# Side-chain swaps in a minibinder against a bacterial HxlR-type protein

The binder covered a varied surface of its target, a bacterial HTH hxlR-type domain-containing protein. On one side lay helices rich in lysine and arginine, and on the other a largely nonpolar patch formed by strands and a proline-containing loop. All structures and binding changes described here were computed, not measured.

Target sequence: MKKRNLSSCPVEITLELIGNKWKVLILRDLIEGTKRFGELRKSIGSVTQKVLTQNLRSMEEDGLLERKVFAEVPPRVEYTLTNTGYSLKKILDSMFIWGEEYKKNNY

Starting binder sequence: QKEEIAELFKKLYERGLRKYIPQLVDFFNEFFYGEGELHKLYKKLRKRYSKEELVKILMRFFNFLADNPEKLKSIEDEKEWFEAFKDFLREVL

Structure prediction before any mutation:
């Protein structure tokens, strides 16, 4: 059984996958390429380690990114978008365009 | 060192705590190579301890958390991580 039942509504499916600001910001950063956990935390800035961990795990479970753990000295954890995760770039770009127009008209 | 880190990660995986590995790795790197209060503590401790000794102390802290998962699960942010480590140091140093 899959980790969640998907809605019949396609927009709702998308929201179930990336429908909070933390997941959108993680996507924004990972579009640029592989990032370490610490790089994501510092780039997002306002997120606690617990919240970042929860969201990264959720996205990993949904097949949007891959996590690689390196038990070296010093240890590191890397995150890379899957092809599915990267395909969300078009949604992110559309959100950016709409948000820029909204800001111009209302701020 | 590398073997100790690999053994810790294996223990965390076996105990259903693998999701905390990124936070443990972040703490490790902030302690040794960061720019914040945790790194300032590292610099103070380096006056009395070698880097190798501090790696062993940090590995003991992480193993303590792996052995006490309720305590690990309760830690939410950088301040709580820092306080938990300081509490640990008072117990073992």

Helix 2 of the 93-residue binder supplied most of the interface, helped by helix 1 and the stretch leading into helix 6. Each variant carried one swap in the binder and was compared with the working design, meaning the best design up to that point.

## 1. D to E at position 26

In helix 2, D26 lay against target F37 and formed a salt bridge with target R41. The predicted effect of lengthening it was negative. The variant could not be placed reliably, but since the charge was unchanged, side-chain length probably mattered.

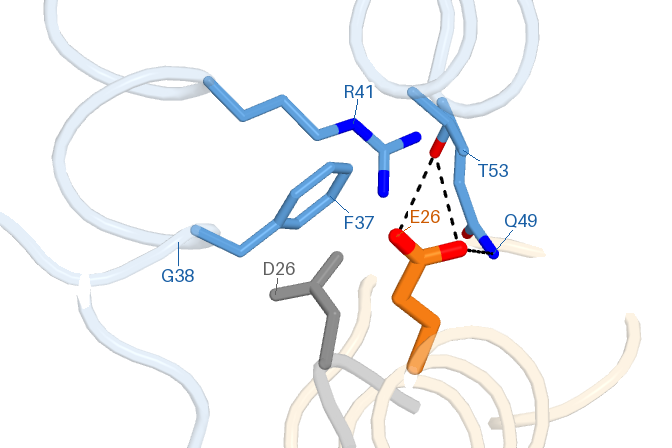
D to E at position 26, with the old side chain gray, the new one orange, and target residues including F37 and R41 blue. Dashes in these pictures mark polar contacts in a single prediction; the description keeps to bonds found in a majority of the models.

## 2. E to H at position 76

The binder's loop residue E76 rested on target K50 and paired with its charge. Histidine was computed to be highly unfavorable. No dependable complex emerged, plausibly because a mostly neutral ring could not replace the salt bridge.

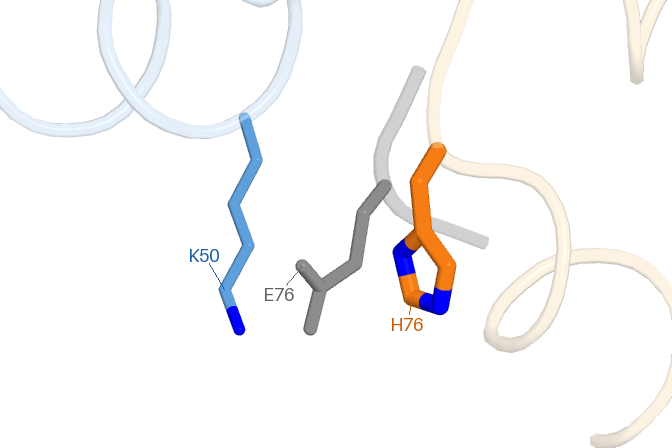
E to H at position 76, beside target K50.

## 3. F to W at position 9

From helix 1, F9 touched the nonpolar target residues V69, A71 and P75. Tryptophan brought a large predicted loss. Its contacts were uncertain, though the larger ring may have crowded this site.

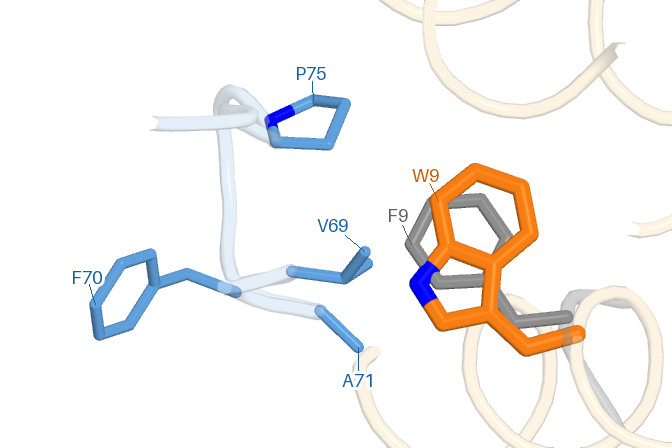
F to W at position 9, overlaid on the earlier pose near target V69, A71 and P75.

## 4. F to D at position 28

F28 in helix 2 leaned on the target's P74 and P75. Aspartate was predicted to be severely damaging, and left the binding geometry unresolved. A small, charged group was probably a poor partner for the proline rings.

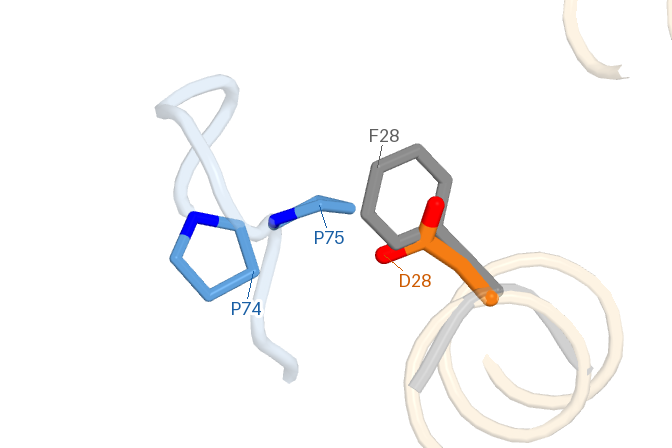
F to D at position 28, superimposed on the earlier pose beside target P74 and P75.

## 5. N to V at position 29

The next binder residue, N29, hydrogen-bonded to the backbone of target P75. Valine had a strongly negative predicted effect. There was no trustworthy pose, perhaps because valine's side chain cannot donate a hydrogen bond.

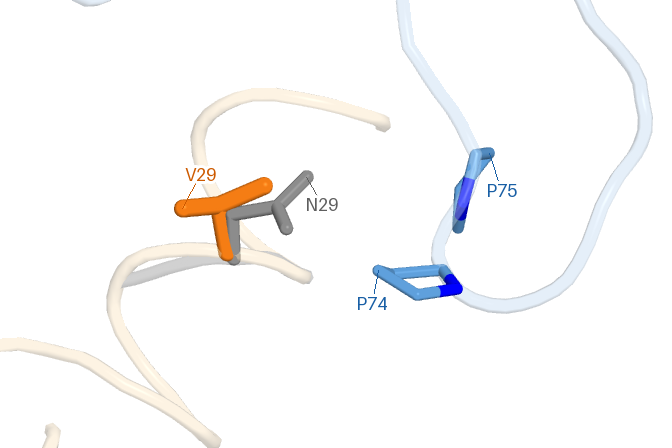
N to V at position 29, laid over the earlier pose with target P74 and P75.

## 6. P to M at position 22

P22 in helix 2 nestled against target F37 and V77. The swap was computed to be very unfavorable. Methionine's placement was unclear, but nonpolar character alone was apparently insufficient here.

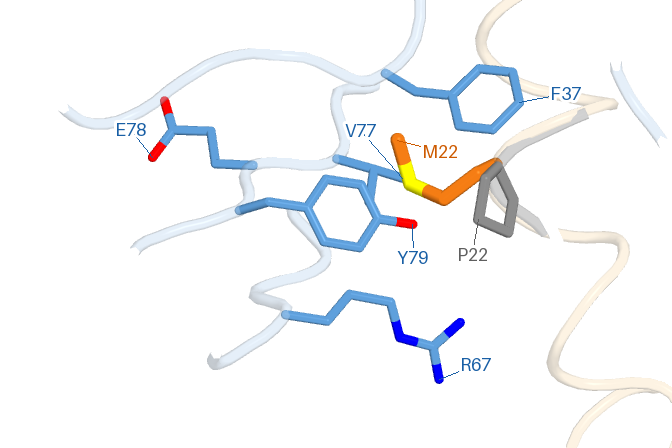
P to M at position 22, overlaid on the earlier pose near target F37, V77 and Y79.

## 7. P to Q at position 22

Glutamine replaced the same proline next to target F37 and V77. The predicted loss was large, with no reliable binding mode. Since both a polar and a nonpolar long chain fared badly, the site probably suited proline's compact, rigid shape.

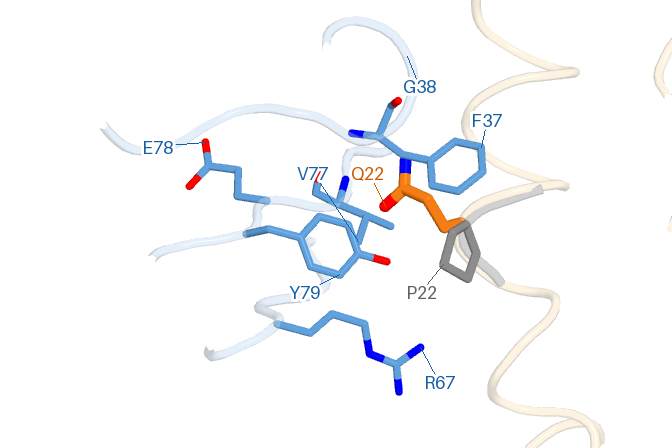
P to Q at position 22, set onto the earlier pose near target F37, V77 and Y79.

## 8. F to W at position 28

This swap enlarged the binder ring that met target P74 and P75. It was predicted to be advantageous, and W28 entered the working design. Tryptophan touched the same prolines and may have covered them more fully. Aromatic faces pair well with proline rings, which would also account for the aspartate result.

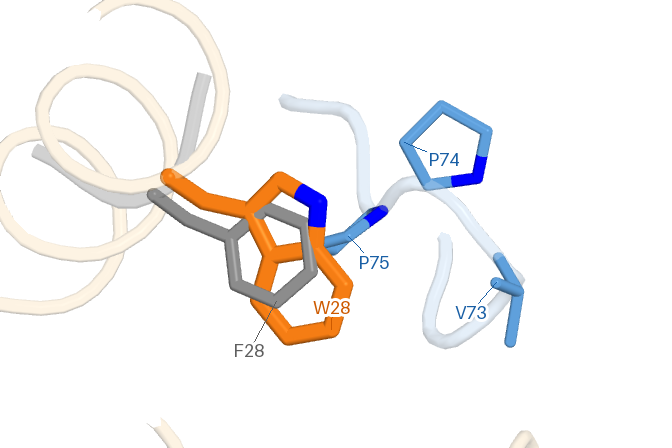
F to W at position 28, with target V73, P74 and P75.

## 9. R to W at position 18

R18 in helix 2 formed a salt bridge with target E60. It also touched target R67 and made a backbone hydrogen bond to it, despite their like charges. Tryptophan's predicted effect was negative. W18 still touched R67, but the salt bridge and hydrogen bond disappeared, as did binder K19's contact with target T53. These losses likely outweighed any relief from repulsion.

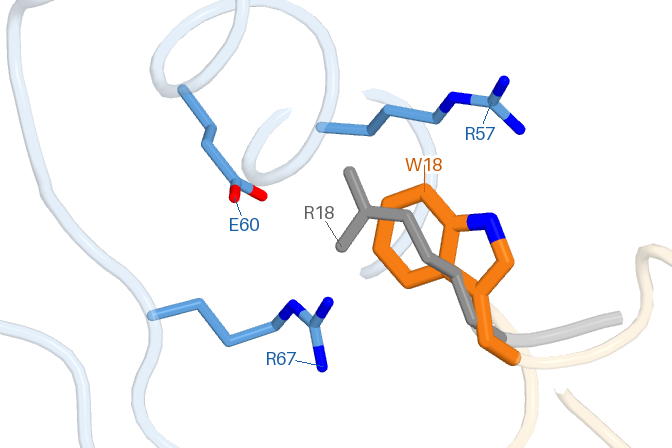
R to W at position 18, among target R57, E60 and R67.

## 10. K to I at position 71

K71 in binder helix 5 had no persistent contact with the target. Isoleucine was predicted to be very damaging, and the complex became uncertain. Interface contacts did not explain this result.

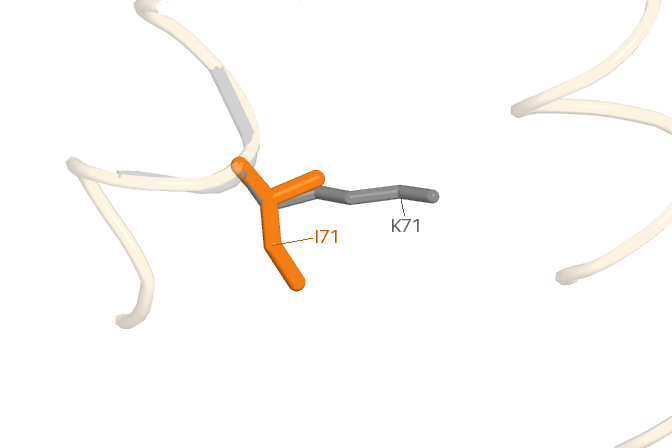
K to I at position 71, overlaid on the earlier pose, with no target residue near enough to draw.

## 11. Q to F at position 23

In helix 2, Q23 contacted target F37 and Q49 and hydrogen-bonded to target T53. Phenylalanine produced a large predicted loss and no well-defined pose. Its bulk and lack of a polar group could both have contributed.

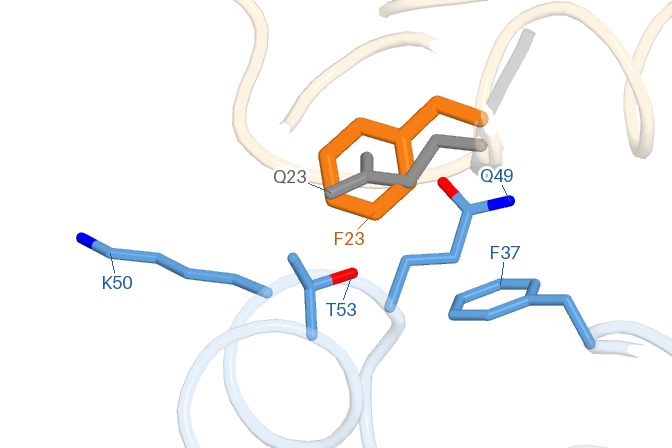
Q to F at position 23, near target F37, Q49 and T53.

## 12. Y to F at position 13

Y13 in helix 1 only grazed target R67 and V69. Removing its hydroxyl was computed to be unfavorable. The hydroxyl may have served a polar role, though the variant's placement was too uncertain to show what changed.

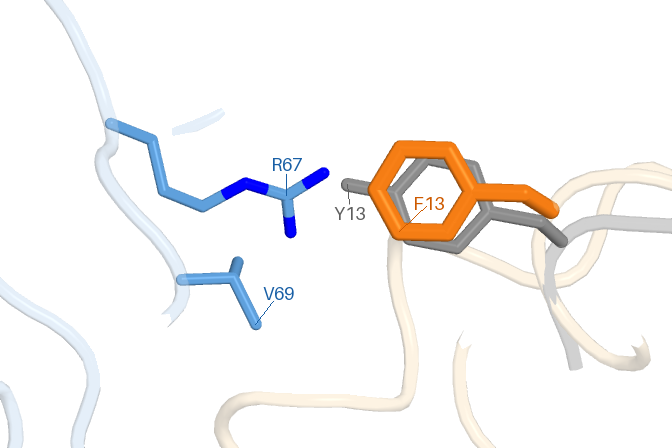
Y to F at position 13, alongside target R67 and V69.

## 13. F to I at position 9

A smaller, branched chain replaced the binder ring lying on target V69, A71 and P75. The predicted effect was negative. I9 kept V69 and A71 but missed P75, while binder V25, Y33 and D77 lost touch with target R76, P74 and T48, respectively. Together with the tryptophan variant, this suggested that phenylalanine's size and shape matched the patch.

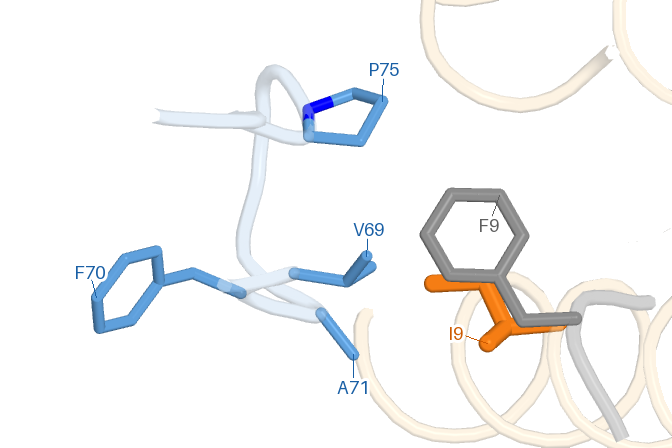
F to I at position 9, facing target V69, A71 and P75.

## 14. K to E at position 19

K19 in helix 2 lay against target T53 and R57, close to the arginine's like charge. Reversing its charge gave a large predicted gain, and E19 was carried forward. Glutamate kept those contacts and formed a salt bridge with R57, so the gain probably came from turning repulsion into attraction.

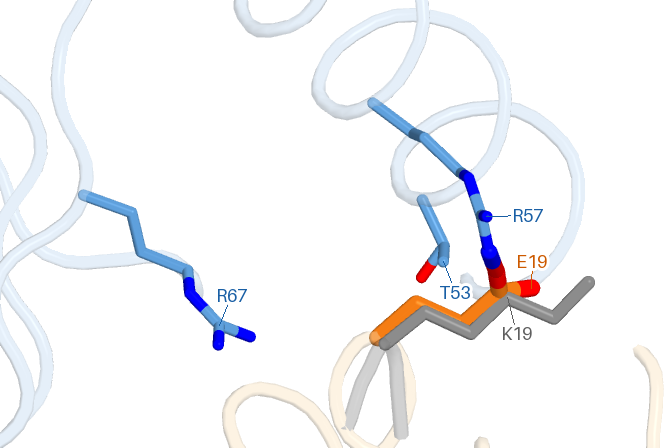
K to E at position 19, with target T53, R57 and R67.

## 15. R to D at position 18

Binder R18 still paired with target E60 and sat against target R67, to which it made a backbone hydrogen bond. Aspartate was computed to be favorable and joined the working design. D18 retained the hydrogen bond and contact with R67 and added a salt bridge to it. That pairing apparently outweighed losing the E60 bridge and a hydrogen bond from binder Y13 to R67.

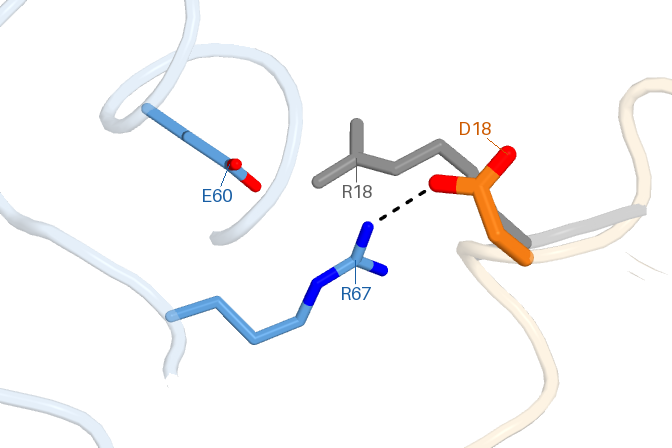
R to D at position 18, near target E60 and R67.

## 16. E to H at position 78

E78 in binder helix 6 made a backbone hydrogen bond to target Q49. Histidine was predicted to be tolerated, with essentially no change, and was not kept. The bond persisted, presumably because it depended little on side-chain identity.

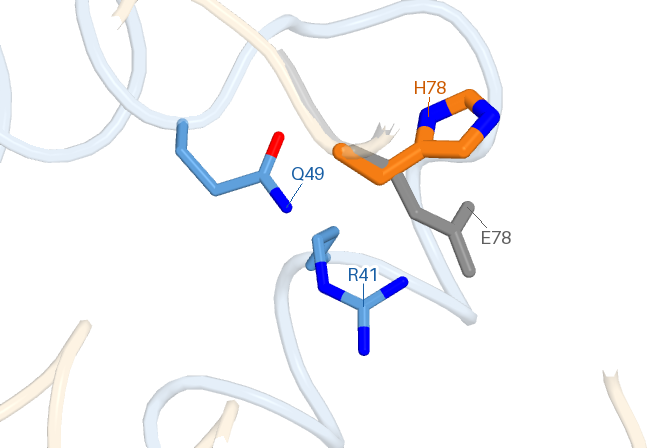
E to H at position 78, beside target R41 and Q49.

## 17. Q to H at position 23

Binder Q23 touched target F37 and Q49 while hydrogen-bonding to target T53. The swap resulted in a predicted loss. H23 preserved these interactions, and new hydrogen bonds ran from it to the backbone of target Q49, and from binder W81 to Q49. However, binder E19 and P22 parted from target T53 and Y79, respectively, and the backbone bond between binder E76 and target K50 vanished. Accommodating the ring may have shifted the wider interface.

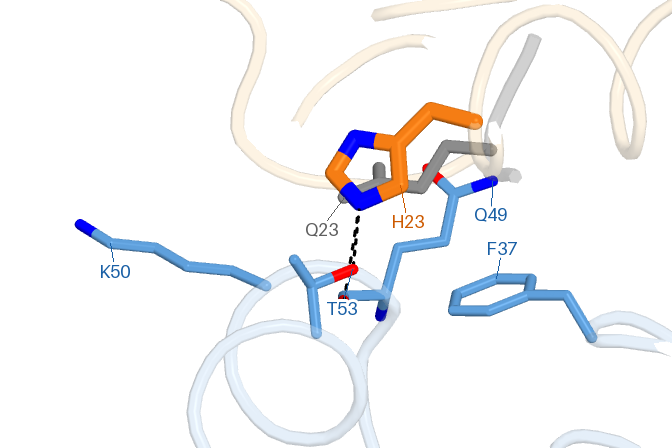
Q to H at position 23, with target F37, Q49, K50 and T53.

## 18. V to Y at position 25

V25 in helix 2 fitted against target P75, R76 and V77. Tyrosine was computed to be strongly unfavorable. Y25 traded V77 for P74, while binder I5, I21 and W28 lost contact with target A71, V69 and P75, respectively. The large ring probably wedged the surfaces apart.

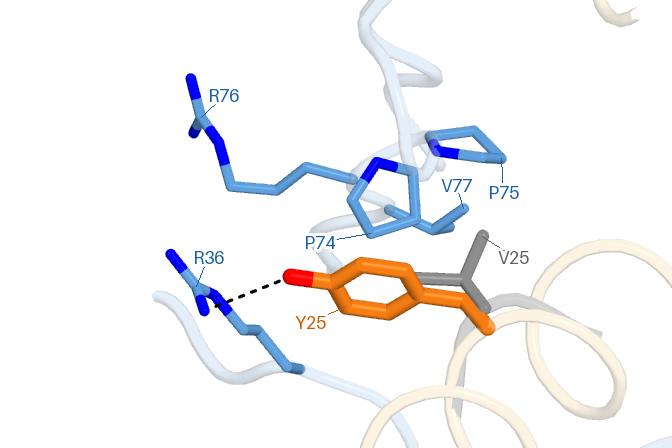
V to Y at position 25, against target P74, P75, R76 and V77.

## The final design and what the target favored

The best design overall combined F to W at position 28, K to E at position 19 and R to D at position 18. Its predicted gain over the start was large, and its interface was modelled with confidence.

Final binder sequence: QKEEIAELFKKLYERGLDEYIPQLVDFWNEFFYGEGELHKLYKKLRKRYSKEELVKILMRFFNFLADNPEKLKSIEDEKEWFEAFKDFLREVL

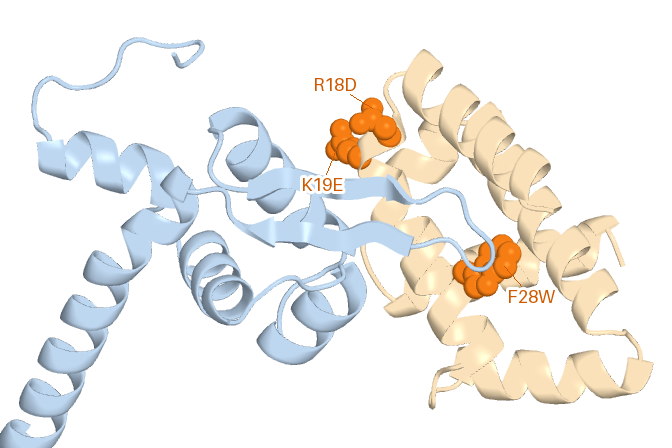
The final complex, with the target pale blue, the binder pale orange and side chains differing from the start as orange spheres.

Facing the target's basic residues, the predictions favored acidic binder side chains: D18 by R67, E19 by R57, D26 by R41 and E76 by K50. E19's salt bridge was not evident in the final model, so removing lysine's repulsion may have mattered in itself.

On the nonpolar patch, they favored closely matched shapes: phenylalanine at binder position 9, tryptophan at 28 against the prolines, and compact proline and valine at 22 and 25. The binder's polar Y13, Q23 and N29 were also preferred to the replacements tried, whereas position 78 accepted histidine.

The predictions argued against positive charge beside the target's arginines, extra bulk at binder positions 9, 22, 23, 25 and 26, and a small acid at 28. Position 71 showed that even a residue without steady target contact could be costly to change in the model.